# Side-chain swaps in a nanobody against a Microbacterium transcriptional regulator

The target is a winged helix-turn-helix transcriptional regulator from Microbacterium, or possibly one domain of it.

Target sequence: MIPDELGRSEADRVFRALGDATRRDILARTLVEGQSVTELARHYDMGFAAVQKHVAVLERAGLIVKCARGRERLVRADPEMIRRASRLVRTFDGKTPLDIPSAQA

Starting nanobody, numbered sequentially rather than by an antibody scheme: QLQLVESGGGLVQAGGSMRLSCAASGTIYDYVMGWHRQAPGKQRELVAKIYVMLTLYDDSVKGRFTISRDNTKNTVYLQMNSLKVEDTAVYYCAANLMSDTRDTYWGQGTQVTVSS

Backbone model:
Amino acid sequence: MIPDELGRSEADRVFRALGDATRRDILARTLVEGQSVTELARHYDMGFAAVQKHVAVLERAGLIVKCARGRERLVRADPEMIRRASRLVRTFDGKTPLDIPSAQA
Amino acid sequence: QLQLVESGGGLVQAGGSMRLSCAASGTIYDYVMGWHRQAPGKQRELVAKIYVMLTLYDDSVKGRFTISRDNTKNTVYLQMNSLKVEDTAVYYCAANLMSDTRDTYWGQGTQVTVSS
Repeated sequence: MIPDELGRSEADRVFRALGDATRRDILARTLVEGQSVTELARHYDMGFAAVQKHVAVLERAGLIVKCARGRERLVRADPEMIRRASRLVRTFDGKTPLDIPSAQA
Repeated sequence: QLQLVESGGGLVQAGGSMRLSCAASGTIYDYVMGWHRQAPGKQRELVAKIYVMLTLYDDSVKGRFTISRDNTKNTVYLQMNSLKVEDTAVYYCAANLMSDTRDTYWGQGTQVTVSS
């Protein structure tokens, strides 16, 4: 069973990872369809190794998973971790949480 | 079956603004929602997508277009500013459920025409 809320150290890793525009862009690009680091690197004015470092930070934060496409390893955003981070942010405004049904409530 | 209906298209002068709306027949929270466009004789291309707090824009529209959503109205918007003639296209709303990648749901499209 995956917990609904982030632990303190988990939350720190997630928000540190989200604090970079390139990493947020990588997450957005890897929603729905996974992409290889080679494919991702084409979108940025930086070297392959720099993109790999961004992906590693995201992976350590649990914001992406790697999966296979034939012989390739693909980076794919984890929608549940993104939703968990969003739920935490909503608690900061002091308002009632979003009134939407949750399958995992 | 999620149904999507676009509105707000039409004729607009270059440099002008226009807002497209996409009304969904059900809850959109868990979907990656997006706008695509297809110009005459071209392939349909992604313009923007949104999921939770994440947005992505095609390089040709960054800084000019903004995607947003209202989950309580099950509606997605595309605010288009500083419009150019090359933005002329049929604009389609799309929804994809990430935990089930089988189908993308598409709207019927709305024509946007930018005149010089």

None of these nanobodies has been made or tested, so every structure and binding effect here is a prediction.

1. What does M53F, in the nanobody's CDR2, do to the starting design? Prediction: the mutant ranks far better and becomes the parent sequence. Methionine rests against the target's helical residues L18 and I82. Phenylalanine keeps both and also reaches target A85 and S86. The likely explanation is that a broad, rigid ring covers more of this mostly nonpolar patch than a thin, flexible chain can.

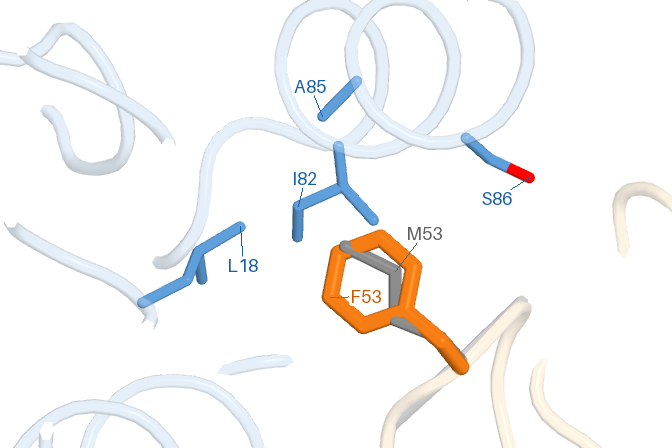
M53F with target L18, I82, A85 and S86, showing the old side chain in gray, the new one in orange and target residues in blue. In every panel, a dashed line is a polar contact in that particular model; the text goes by what most predictions agree on, which may be fewer bonds.

2. How does the CDR2 swap Y51V fare? Prediction: it underperforms in silico, and Y51 stays. Tyrosine lies against target L31, P79 and I82 and hydrogen-bonds to R83, whereas valine reaches only L31. The nanobody also shifts, pulling its V52 and F53 off target I82. New contacts, including a hydrogen bond from binder T101 to target R76, apparently do not make up for the missing ring.

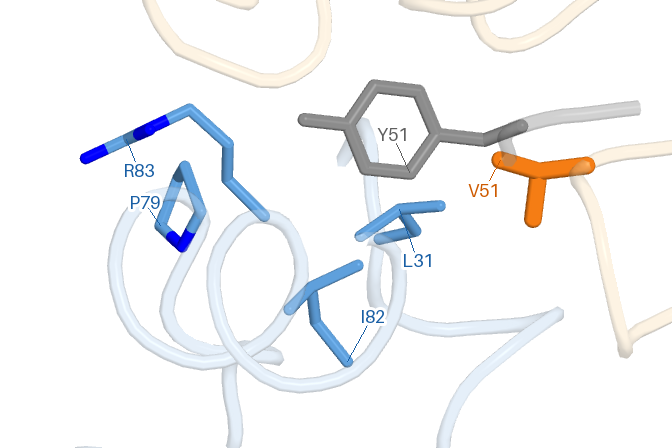
Y51V with target residues L31, P79, I82 and R83.

3. What happens with T55L, which puts a larger, nonpolar side chain in CDR2? Prediction: computed affinity decreases, so the swap is dropped. Threonine and leucine both only graze target A28, and the contacts do not explain the decline.

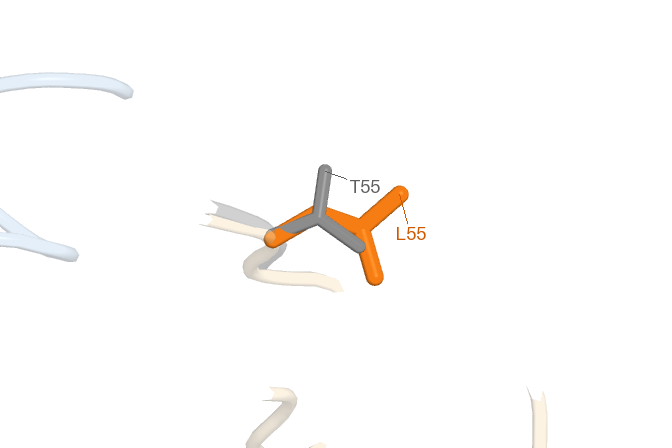
T55L, with no target residue close enough to be drawn.

4. What about N96I, in CDR3? Prediction: modelled affinity rises, and the parent sequence now carries M53F/N96I. Both side chains sit against V32 in a target loop, but isoleucine offers that valine a hydrocarbon surface in place of a polar amide, which is probably the better match. The pose also adjusts, bringing binder L54 against target A28, so some of the gain may arise away from the swap.

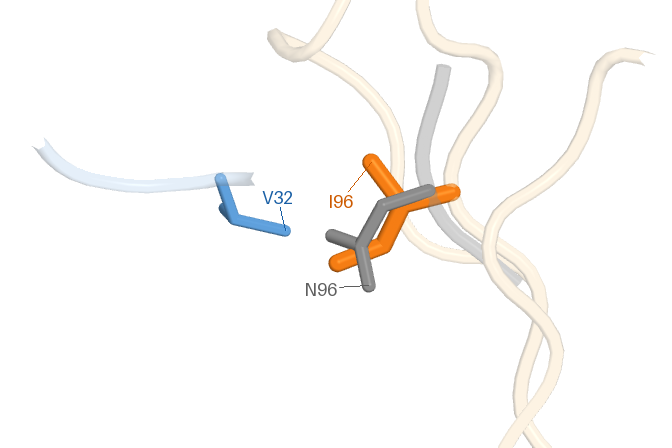
N96I beside the target's V32.

5. Does T27S, which removes a methyl group in CDR1, make a difference? Prediction: the ranking is essentially unchanged, and the parent sequence keeps T27. Neither threonine nor serine has a lasting contact with the target, so the methyl group seems to have little to do at the interface.

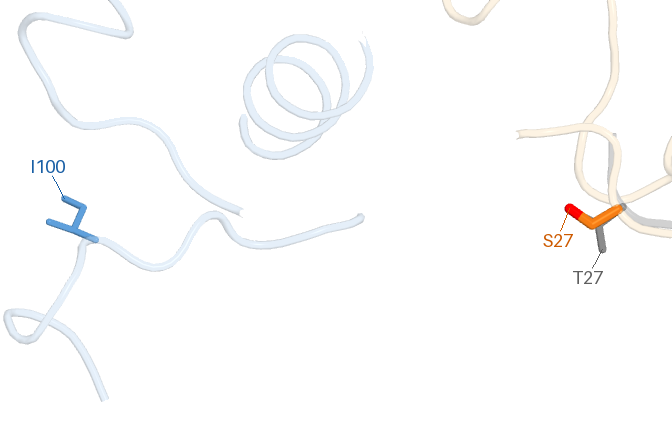
T27S with the target's I100.

6. What follows from L54T, in CDR2? Prediction: computed affinity falls sharply, and L54 is retained. In the parent sequence, this leucine nestles among target R24, L27, A28, L31 and I82. With threonine, the nanobody cannot be placed reliably on the target, leaving no new contacts to compare. A shorter, partly polar side chain presumably leaves this largely hydrophobic site underfilled.

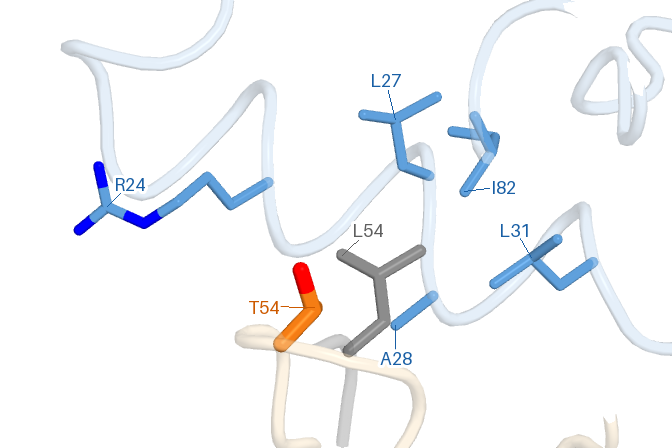
L54T among target residues R24, L27, A28, L31 and I82.

7. How does Y51V behave now that the parent sequence includes N96I? Prediction: it ranks far worse and is again set aside. Here tyrosine hydrogen-bonds to the backbone of target P79 as well as to R83, while touching L31, P79 and I82. Valine keeps only L31. The nanobody moves as before, its V52 and F53 leaving target I82, and its Y29 trades target R83 for S86 and R90. In both backgrounds, the large side chain at 51 appears to help hold its neighbours in place.

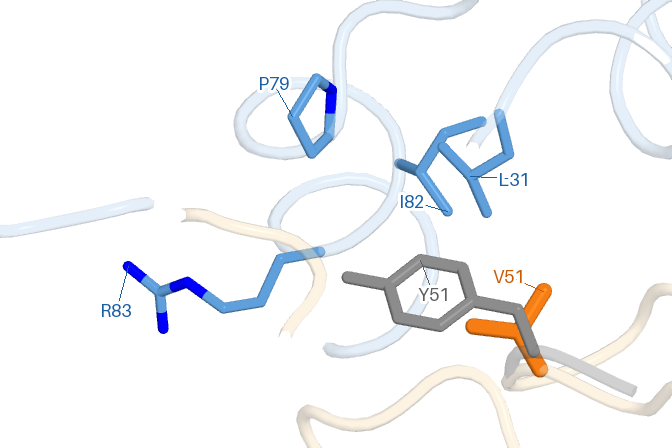
Y51V in the M53F/N96I background, with target L31, P79, I82 and R83.

8. What if CDR2 takes a larger hydrophobic residue, with L54W? Prediction: the mutant underperforms in silico by a wide margin and is not kept. Leucine's fit between target I82 and the stretch from R24 to L31 gives way to a complex with no dependable arrangement. Tryptophan is probably too bulky for the space. Taken with L54T, this suggests that size and shape matter alongside hydrophobicity.

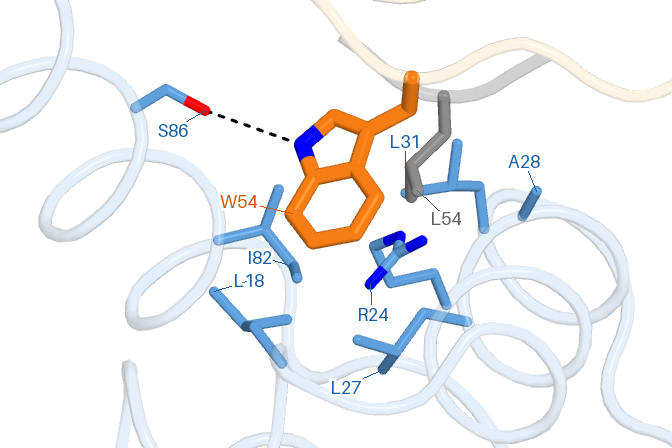
L54W with target residues L18, R24, L27, A28, L31, I82 and S86.

9. Where does the CDR3 swap M98I land? Prediction: about level with the parent sequence, which keeps M98. Methionine touches target P79. Isoleucine does too, adding contact with target L31 and a backbone hydrogen bond to R76, while binder T101 meets target V32. Either nonpolar side chain seems adequate here, and the extra contacts bring no clear advantage.

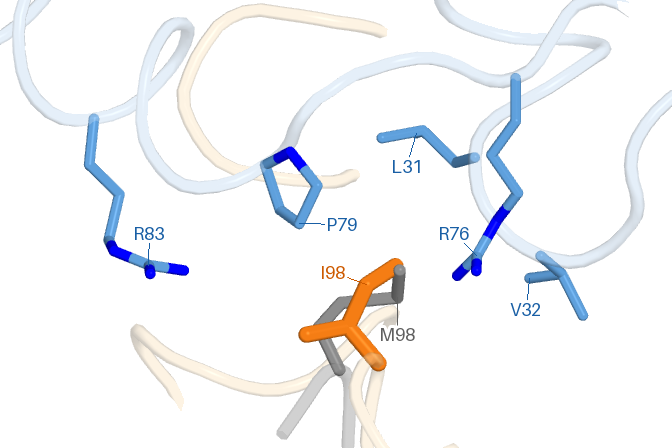
M98I with target residues L31, V32, R76, P79 and R83.

10. What is the effect of a negative charge in CDR1, through Y29E? Prediction: expected affinity holds steady, and the swap is not carried forward. The binder's tyrosine leans on target R83, whereas glutamate forms a salt bridge with target R90. An aromatic ring and a carboxylate can each partner an arginine, so one interaction may simply offset the loss of the other.

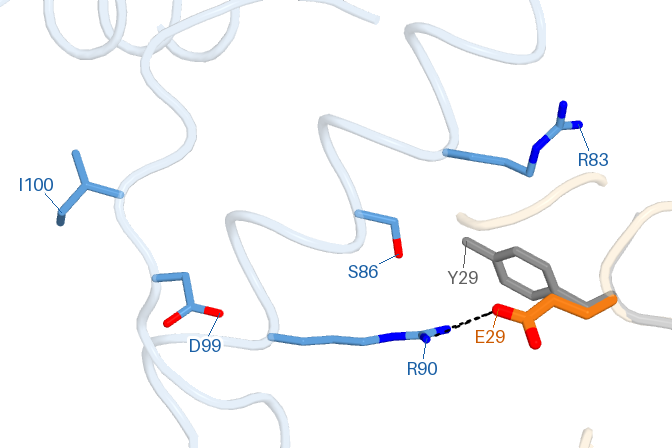
Y29E with target residues R83, S86, R90, D99 and I100.

11. How does CDR2 respond to the positive charge of L54K? Prediction: modelled affinity decreases steeply, so leucine stays. No trustworthy binding pose emerges for the mutant. Lysine would bring a charge among the target's nonpolar L27, A28, L31 and I82, where shedding water is costly, and near the positive R24. Either could account for the result.

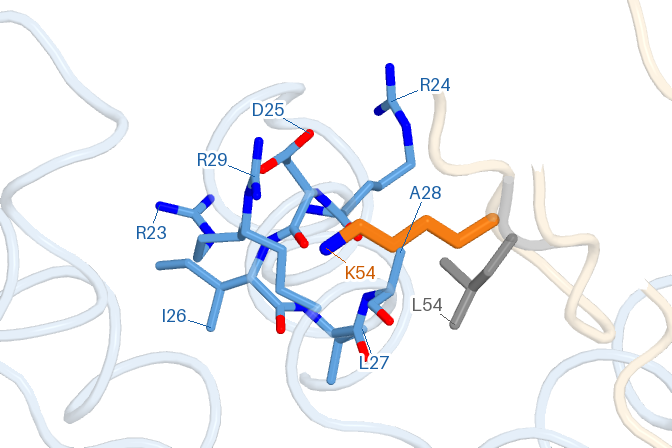
L54K laid onto the parent sequence's pose, with target residues R23 through R29.

12. What comes of V32Y, in the nanobody's CDR1? Prediction: the mutant ranks about the same, and valine remains. The binder's V32 touches the target's own V32. Tyrosine preserves that contact, extends to target L31 and hydrogen-bonds to the backbone of A28. However, binder L54 loses target L31 and binder M98 loses target P79, so the ring's gains may come at its neighbours' expense.

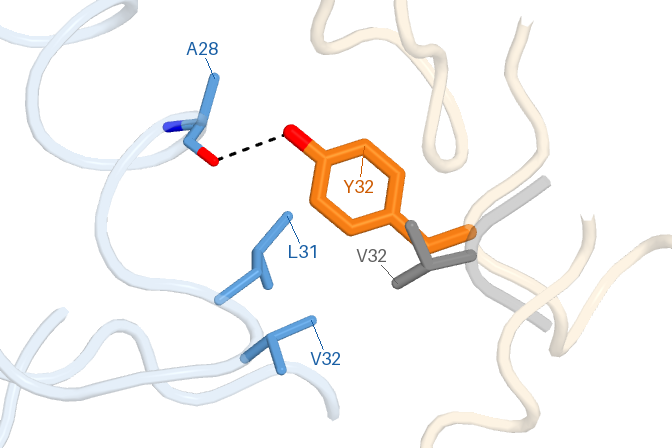
The binder swap V32Y with target A28, L31 and V32.

13. How does L56D, an acidic swap in CDR2, compare with the parent sequence? Prediction: it ranks much worse and is discarded. Leucine lies across A28 and R29 on a target helix, while the aspartate mutant has no well-defined position on the target. Although aspartate could in principle pair with that arginine, the result suggests that nonpolar contact with the alanine and the arginine's hydrocarbon stem counts for more.

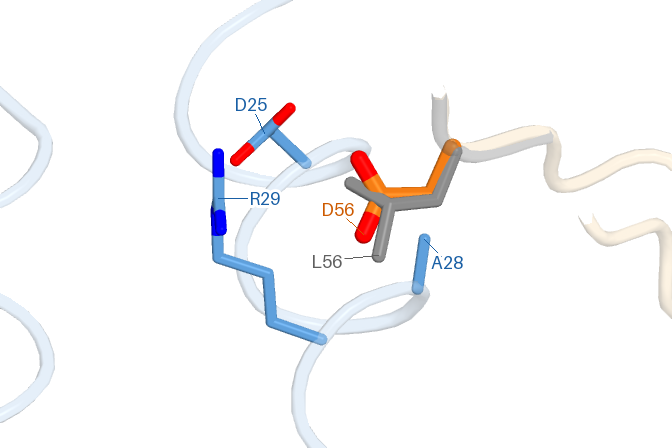
L56D laid onto the parent sequence's pose, with target D25, A28 and R29.

14. What does I96H do in CDR3? Prediction: computed affinity falls a long way, and I96 is kept. Isoleucine sits against target V32, but histidine only brushes it. The pose changes, the binder's V32 also loses target V32, and binder Y29 leaves target R83 for a hydrogen bond to S86. Like asparagine, histidine is polar, and it seems a poorer partner for this valine than isoleucine is.

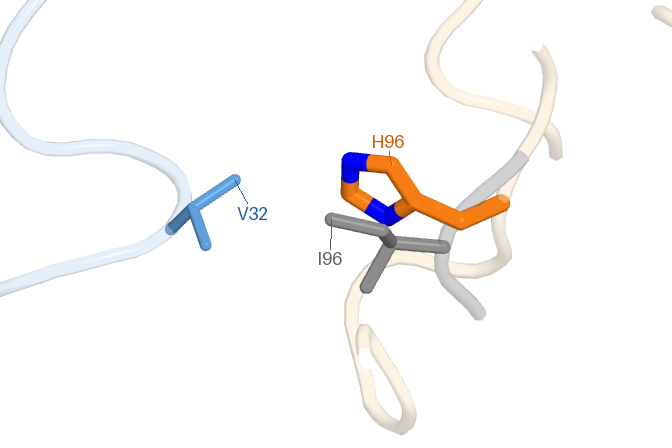
I96H beside the target's V32.

15. Does the long, basic side chain of T101R, in CDR3, change anything? Prediction: expected affinity is much the same, so the parent sequence stands. Threonine has no persistent contact with the target. Arginine reaches far enough to hydrogen-bond to the backbone of target L31 and lie alongside R76. That also brings positive charges together, and their repulsion may cancel the benefit.

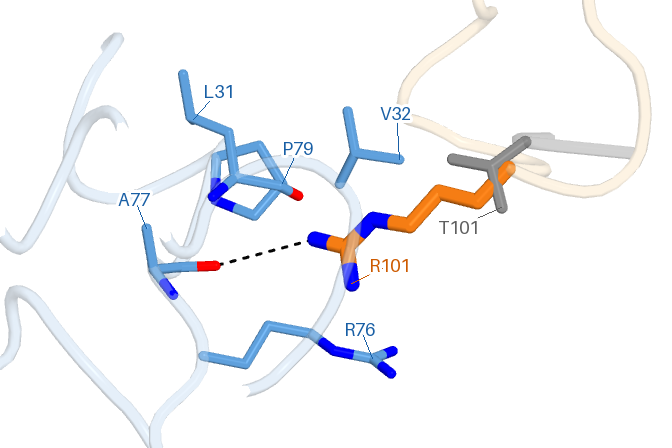
T101R with target residues L31, V32, R76, A77 and P79.

16. What happens when Y51F removes a hydroxyl group in CDR2? Prediction: the mutant performs on a par with the parent sequence in silico, and Y51 stays. Phenylalanine gives up the hydrogen bonds to target R83 and the P79 backbone, yet its ring still meets L31, P79, I82 and R83. Set beside Y51V, this implies that the ring supplies most of the position's value.

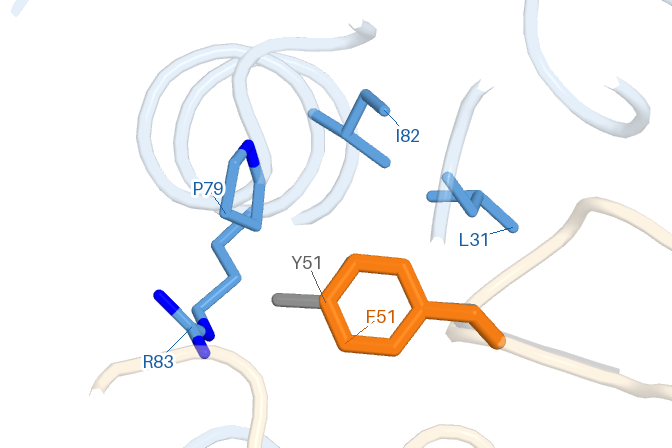
Y51F with target residues L31, P79, I82 and R83.

The best design overall is M53F/N96I, which ranks far better than the starting nanobody and has a confidently predicted interface.

Final sequence: QLQLVESGGGLVQAGGSMRLSCAASGTIYDYVMGWHRQAPGKQRELVAKIYVFLTLYDDSVKGRFTISRDNTKNTVYLQMNSLKVEDTAVYYCAAILMSDTRDTYWGQGTQVTVSS

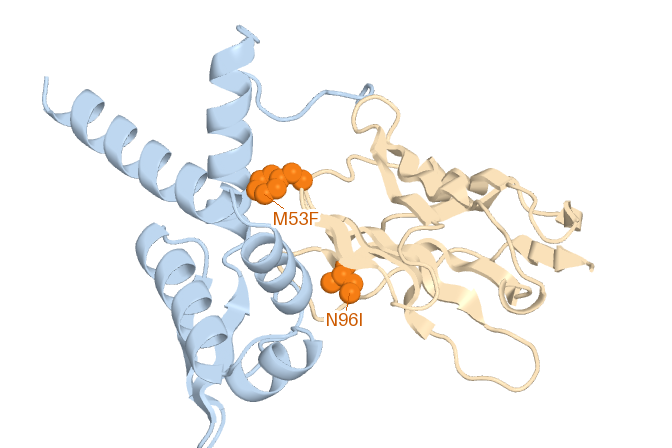
The whole final complex, with the target in pale blue, the nanobody in pale orange and the M53F/N96I side chains as orange spheres.

For this target, the predictions favor well-fitted nonpolar side chains, with CDR2 carrying much of the interface. Binder position 51 calls for an aromatic ring, tyrosine or phenylalanine, against target L31, P79 and I82. Position 53 does better with phenylalanine than methionine, covering target L18, I82, A85 and S86. Leucine is preferred at 54, among target R24, L27, A28, L31 and I82, and at 56, over target A28 and R29. In CDR3, isoleucine at 96 is the best of the residues tried against target V32.

The predictions argue against shrinking binder position 51 to valine, putting a small polar, very bulky or charged residue at 54, making 56 acidic or making 96 polar. They also prefer threonine to leucine at 55, for no evident reason. Binder positions 27, 29, 32, 98 and 101 each tolerate the one swap tried, but the hydrogen bonds and the salt bridge added among them leave predicted affinity about where it was. What the predictions reward is a close fit to the target's hydrophobic surface.